# Designing a nanobody against SdhE

The target is the bacterial FAD assembly factor SdhE.

Target sequence: MNIVLTKNEALVLFEFLSRFNESDKKELFEDQAEEKVLWDIEALLERQLSEPFRRNYSKIIKQAREQVRDEIE

Starting nanobody, numbered sequentially along the chain: QVQLQESGGGLVQAGGSLRLSCAASGYTGSIRMTGWYRQAPGKEREFVAAIMLLGTTEYADSVKGRFTISRDNAKNTVYLQMNSLKPEDTAVYYCAARLSYDDDEYYWGQGTQVTVSS

Co-folded model of the target and the binder:
């Protein structure tokens, strides 16, 4: 099964998962399998993305978030 | 604050091998990225190799196939195995760490000299 993300969507999801998976949030899961899948997705994204290696990654992620988000009224 | 200590540098003949170590201390969280940079006299510091938290690696083209970065989580230590060394690999090698992907700040070790003779 394949899921297609844009580059910006992949960056935003990776950045979120990198924080979320390190947090203490066991009460949010109905089963450990849910936690495992989120770690698996982070690892898959990590393998596909070169941007986290760049020194200006914070600017790249800021721009990705701006492109992905809904506009603020 | 995180502290990085390099070791394993030295003098080696061309074609030889060295293994550099970078031990991290003074930080209780996960280090998102640990890598190696090098600086030859009169040149800018350049990227060599890095490893991210979940094991993804990247290498400079000039070292691909010769250098291997790895990590031992039990020892909080990252290694750079350098094989088939060339005189052009002569430099001070620095360990660098990024604690968060959201922060562009790197923490640096003091460096270890690698000298490759003909």
């Amino acid at each position: 099964m394949n899921i297609v993300l844009t580059k910006n969507e992949a960056l935003v999801l990776f950045e979120f998962l990198s924080r979320f998976n390190e947090s203490d949030k066991k009460e949010l899961f109905e089963d450990q399998a849910e936690e495992k899948v989120l770690w698996d997705i982070e690892a898959l994204l990590e393998r596909q993305l070169s941007e986290p290696f760049r020194r200006n990654y914070s600017k790249i992620i800021k721009q990705a978030r701006e492109q992905v988000r809904d506009e603020i009224e | 604050q995180v502290q990085l200590q390099e070791s394993g540098g030295g003098l080696v003949q061309a074609g030889g091998s060295l293994r550099l170590s970078c031990a991290a201390s003074g930080y209780t969280g996960s280090i998102r990225m640990t890598g190696w940079y090098r600086q030859a006299p009169g040149k800018e510091r350049e990227f060599v190799a890095a490893i991210m938290l979940l094991g993804t690696t990247e290498y400079a083209d000039s070292v691909k196939g010769r250098f291997t970065i790895s990590r031992d989580n039990a020892k909080n230590t990252v290694y750079l195995q350098m094989n088939s060394l060339k005189p052009e690999d002569t430099a001070v090698y620095y360990c660098a760490a990024r604690l968060s992907y959201d922060d562009d700040e790197y923490y640096w070790g003091q460096g270890t000299q690698v000298t490759v003779s003909s």

Every structure and effect reported here comes from computational prediction, not measurement.

## CDR contacts around target Ser18 and Phe53

Problem: Assess whether the R32F/E58M variant is likely to gain or lose affinity relative to the starting design, our first incumbent.

Solution: Likely to lose affinity. Binder Arg32 in CDR1 hydrogen-bonds to the target's Ser18 backbone. Phenylalanine cannot, and instead lies against target Phe14, Pro52 and Tyr57, while binder Tyr101 loses the first two, suggesting competition for one surface. In CDR2, Met58 touches target Phe53 as glutamate does.

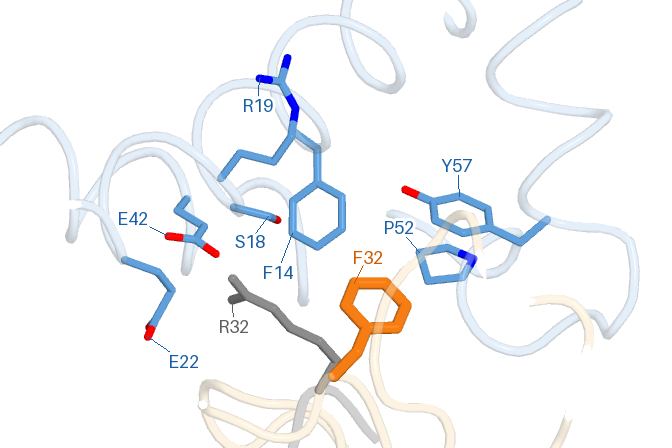
R32F near target Phe14, Ser18, Pro52 and Tyr57, with the old side chain gray, the new one orange and target residues blue. In every panel, a dashed line is a polar contact in that particular model; a bond that most other predictions lack is treated as absent in the text.

Problem: What would you expect if L53G/E58Y/Y101W were applied to the incumbent?

Solution: Expect weaker binding, likely. In the incumbent, Leu53 grazes target Glu22 and Glu46, Glu58 rests on target Phe53, and CDR3's Tyr101 covers target Phe14, Ser18, Pro52 and Tyr57. The variant cannot be placed reliably on the target, so contacts cannot explain the loss.

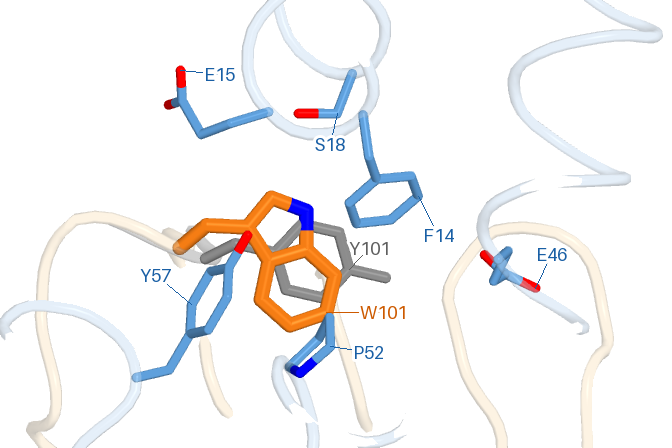
Y101W with target Phe14, Ser18, Pro52 and Tyr57.

Problem: Is the R32S/L53R variant predicted to be the better binder here?

Solution: No, predicted worse. Replacing the loosely engaged leucine, Arg53 forms salt bridges with target Glu22 and Glu42 and lies along Ser18 and Trp39. The short Ser32, however, keeps no stable contact, giving up arginine's hold on target Ser18. That loss may outweigh the new charge pairs.

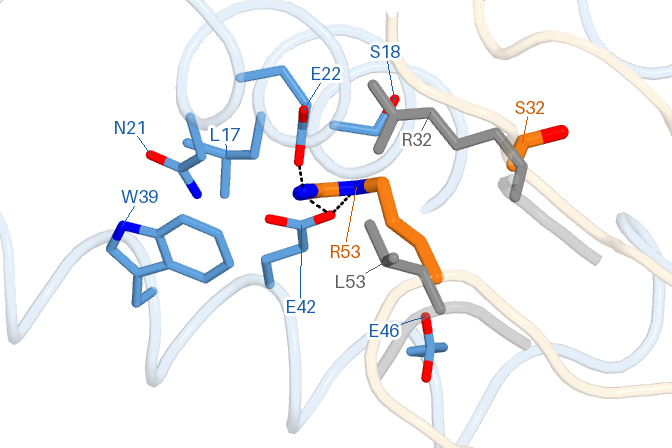
L53R/R32S with target Ser18, Glu22, Trp39 and Glu42.

Problem: Assess whether the R32S/Y101G variant is likely to gain or lose affinity.

Solution: Likely to lose affinity. Ser32 again falls out of contact, and Gly101, lacking tyrosine's ring, only brushes target Ser18 and Arg19. Shrinking both side chains plausibly leaves too little against this helix.

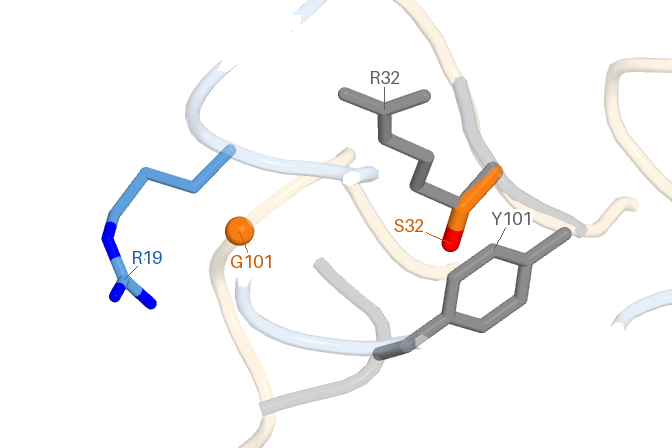
Y101G/R32S near target Arg19, with the old binder laid onto the new pose.

## The acidic helical surface and CDR2

Problem: What would you expect if G55E/T56S were applied to the incumbent?

Solution: Expect weaker binding, likely. Both positions keep their hydrogen bonds to target Glu46. Serine lacks threonine's methyl group, though, and loses the packing against target Arg47 and Phe53. Glu55 also brings negative charge to an acidic surface without adding a contact. Either could be costly.

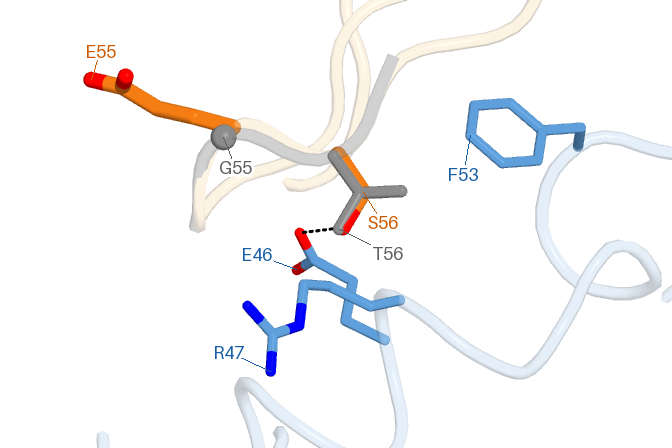
T56S/G55E with target Glu46, Arg47 and Phe53.

Problem: Is the L53R/Y101T variant predicted to be the better binder here?

Solution: Yes, predicted better, and it becomes the incumbent. Arg53 again pairs with target Glu22 and Glu42, and hydrogen-bonds to the Ser18 backbone. Thr101 gives up much of tyrosine's packing but keeps target Tyr57 and hydrogen-bonds to Glu15. Binder Arg32 switches from target Ser18 to a salt bridge with Glu15. Two arginines now meet acidic partners, a plausible source of the gain.

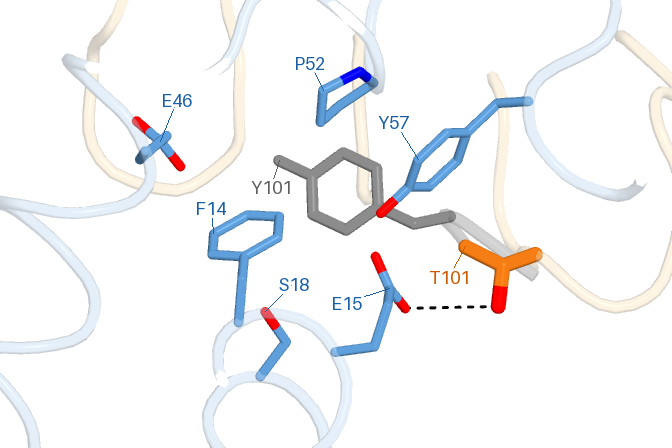
Y101T with target Phe14, Glu15, Ser18 and Tyr57.

Problem: Assess whether the L54A/E58N variant is likely to gain or lose affinity.

Solution: Likely to lose affinity. Binder Leu54 nestles among target Trp39, Glu42, Ala43 and Glu46. Alanine keeps the backbone hydrogen bond to Glu46 but packs only against Ala43. Since Asn58 still touches target Phe53, the lost nonpolar bulk is the more apparent cause.

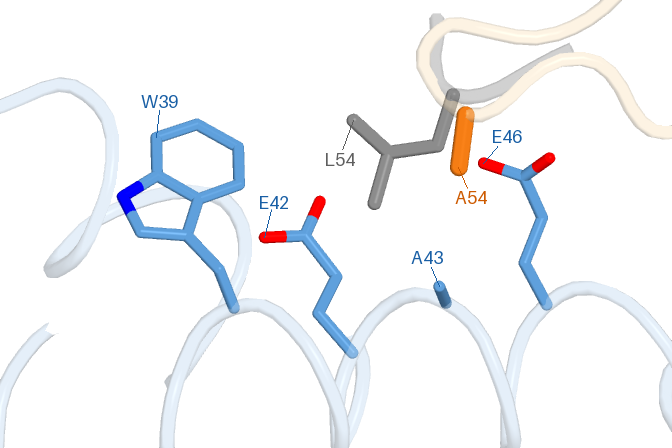
L54A with target Trp39, Glu42, Ala43 and Glu46.

## CDR3 around target Glu15, Arg55 and Tyr57

Problem: What would you expect if D103G/D104E/Y106L were applied to the incumbent?

Solution: Expect weaker binding, likely. Binder Asp104 hydrogen-bonds to target Ser58 and the Tyr57 and Ser58 backbone. The longer glutamate trades these bonds for a salt bridge with target Arg65 and approaches Glu15, which may repel it. Position 103 stays peripheral, and Leu106 rests on target Arg55 as tyrosine does.

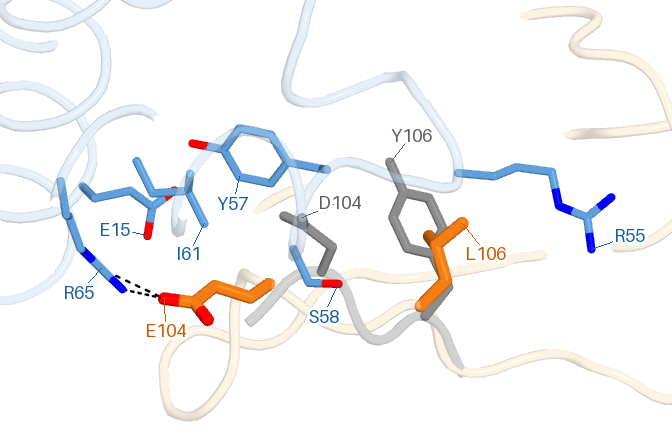
D104E/Y106L with target Glu15, Arg55, Ser58 and Arg65, the old binder laid onto the new pose.

Problem: Is the M33F/T101G/D104L variant predicted to be the better binder here?

Solution: No, predicted worse. Leu104 exchanges aspartate's hydrogen bonds for packing against target Tyr57, Ser58 and Ile61. Gly101 loses threonine's contacts with target Glu15 and Tyr57. Phe33 in CDR1 meets target Phe53 as methionine does, while binder Thr56 loses that ring. The blame cannot be assigned to one substitution.

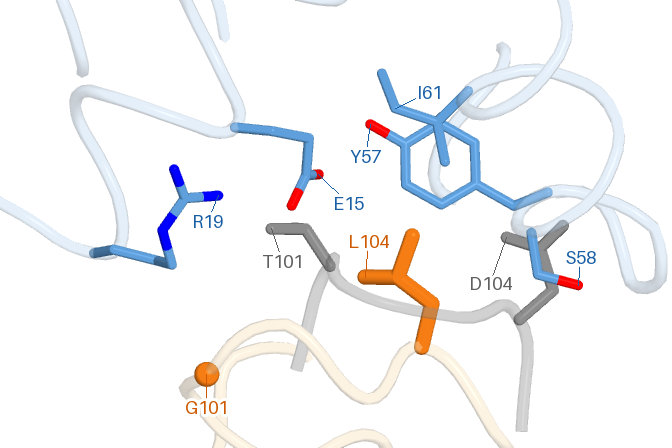
D104L/T101G with target Glu15, Tyr57, Ser58 and Ile61, the old binder laid onto the new pose.

Problem: Assess whether the T101Y/Y106L variant is likely to gain or lose affinity.

Solution: Likely to lose affinity. Restored Tyr101 spreads over target Phe14, Glu15, Ser18, Pro52 and Tyr57, but binder Arg32 loses its salt bridge to Glu15. Leu106 keeps the contact with target Arg55. Broader packing at 101 may come at the expense of a more useful charge pair.

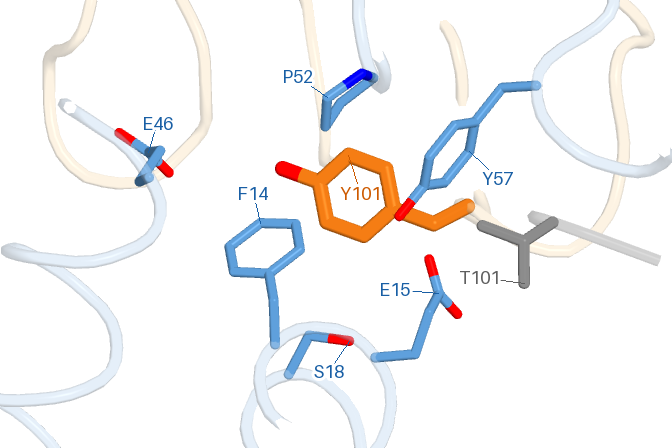
T101Y with target Phe14, Glu15, Ser18, Pro52 and Tyr57.

Problem: What would you expect if T101D/Y106E were applied to the incumbent?

Solution: Expect weaker binding, likely. Asp101 pairs with target Arg19, and Glu106 turns packing on target Arg55 into a salt bridge. Yet Asp101 puts like charge beside target Glu15, where threonine offers a hydrogen bond, and binder Asp104 loses contacts along target Arg55 to Tyr57. The new salt bridges apparently fail to compensate.

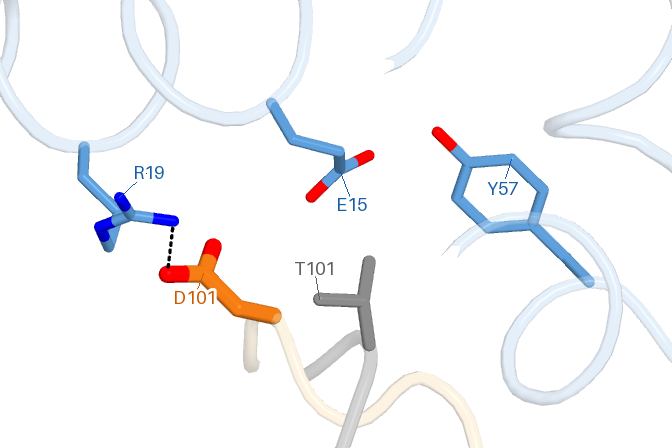
T101D with target Glu15, Arg19 and Tyr57.

## Around target Phe53 and Glu22

Problem: Is the M52L/S100L variant predicted to be the better binder here?

Solution: Yes, predicted far better, and it becomes the incumbent. In CDR2, Leu52 keeps methionine's contacts with target Glu46, Pro52 and Phe53 but drops Phe14. In CDR3, Leu100 reaches target Ser18 and Glu22, where serine has no lasting contact. Binder Arg32 gains target Tyr57 and binder Arg53 adds a backbone hydrogen bond to target Glu46, while Thr101 disengages. The added packing and a less flexible side chain at 52 could both contribute.

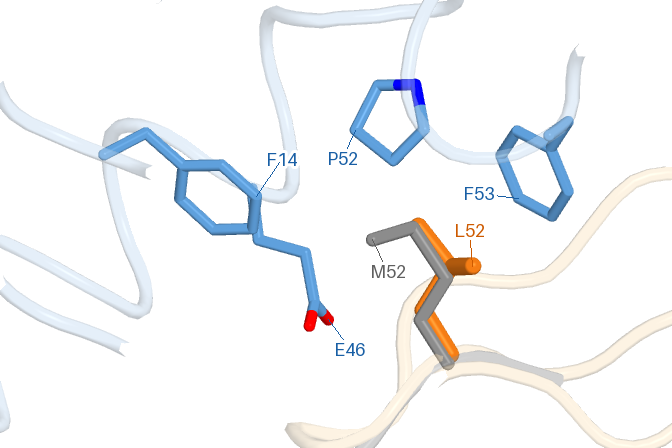
M52L with target Phe14, Glu46, Pro52 and Phe53.

Problem: Assess whether the T57I/T101G variant is likely to gain or lose affinity.

Solution: Likely neither; affinity probably holds, and the incumbent stays. Binder position 57 only skims target Phe53 as either threonine or isoleucine. Thr101 has already left the interface, so glycine presumably removes little.

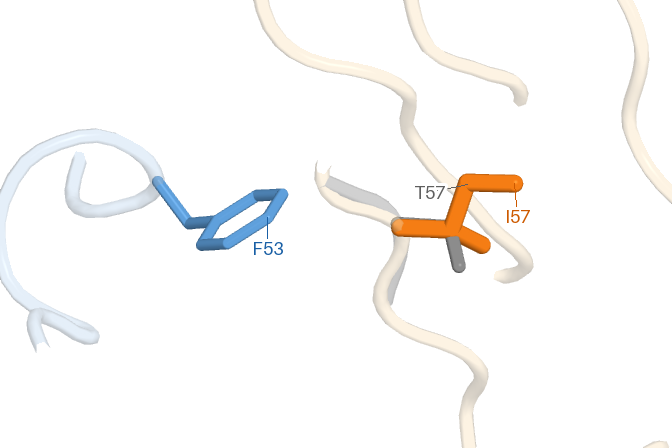
T57I beside target Phe53.

Problem: What would you expect if E58F/D102S were applied to the incumbent?

Solution: Expect much weaker binding, likely. Phe58 touches target Phe53 as glutamate does, and framework Phe47 joins it. However, binder Leu52 loses target Pro52 and Phe53, and binder Thr56 loses Phe53, so the added ring may disturb CDR2's fit. Ser102 forfeits only a glancing contact with target Ser58, though its share of the loss is unknown.

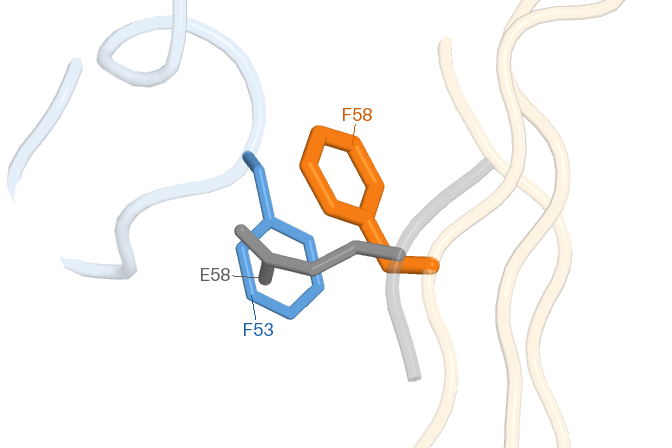
E58F beside target Phe53.

## CDR1 and CDR3 near target Glu22 and Ile61

Problem: Is the S30G/L99V/T101G variant predicted to be the better binder here?

Solution: No, predicted comparable, so the incumbent stays. Gly30 gives up serine's hydrogen bond to target Glu22, which suggests that bond is dispensable. Binder positions 99 and 101 make no consistent contact before or after.

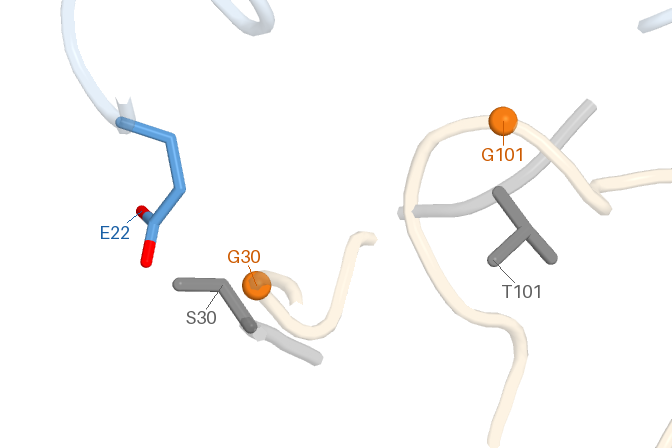
S30G/T101G with target Glu22.

Problem: Assess whether the S30G/D104L/Y106L variant is likely to gain or lose affinity.

Solution: Likely to gain affinity, and it becomes the incumbent. Leu104 replaces aspartate's hydrogen bonds to target Ser58 with packing against Glu15, Tyr57, Ser58 and Ile61. Gly30 and Leu106 loosen their holds on target Glu22 and Arg55, respectively. Binder Arg32 gains contact with target Phe14 and a hydrogen bond to Ser18. Nonpolar packing at 104 plausibly helps, but D104L also appears in an earlier losing variant, so its partners seem to matter.

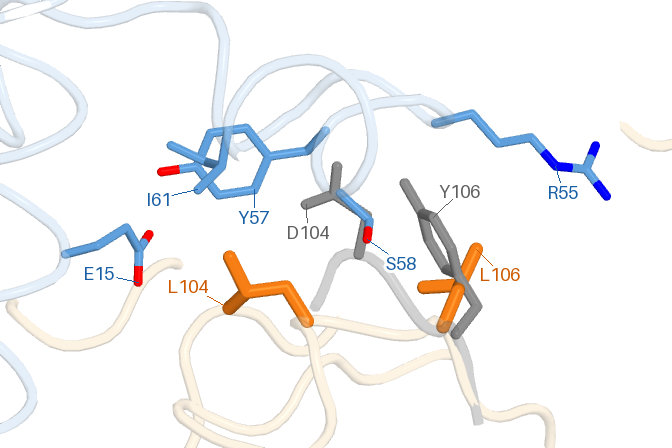
D104L/Y106L with target Glu15, Arg55, Tyr57, Ser58 and Ile61, the old binder laid onto the new pose.

## What the predictions favor

The best design carries S30G/M52L/L53R/S100L/Y101T/D104L/Y106L. Its interface is modelled with confidence, and it is predicted to bind far better than the start.

Final sequence: QVQLQESGGGLVQAGGSLRLSCAASGYTGGIRMTGWYRQAPGKEREFVAAILRLGTTEYADSVKGRFTISRDNAKNTVYLQMNSLKPEDTAVYYCAARLLTDDLELYWGQGTQVTVSS

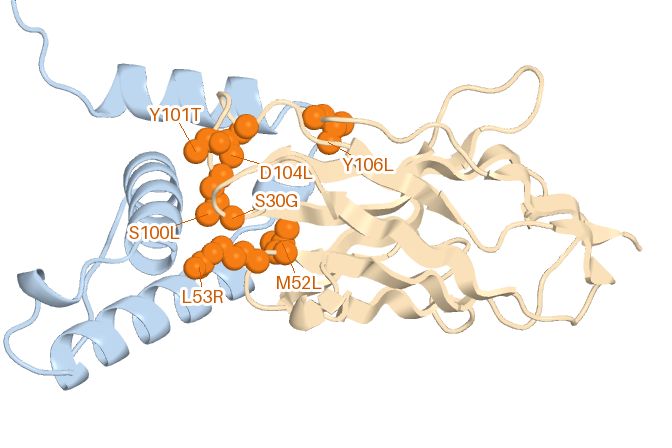
The final complex, with the target pale blue, the binder pale orange and side chains that differ from the start as orange spheres.

Because the substitutions come in groups, each preference is an inference. The predictions favor two binder arginines facing the target's acids: Arg32 for Glu15, and Arg53 for Glu22 and Glu42. Binder Arg98 adds hydrogen bonds to the target backbone at Arg54 and Arg55.

They also favor leucines for packing: binder Leu52 on target Pro52 and Phe53, Leu54 on Trp39 and Ala43, Leu100 on Ser18 and Glu22, and, in the final context, Leu104 on Tyr57 and Ile61. The backbone of binder residues 53 to 56, with Thr56's hydroxyl, holds target Glu46.

Binder positions 30, 57 and 99 appear tolerant, as does 101 to glycine once it leaves the interface. The predictions argue against replacing binder Arg32, shrinking Leu54 or Thr56, placing large rings at 58 or 101, and adding acidic side chains near target Glu15 or Glu46.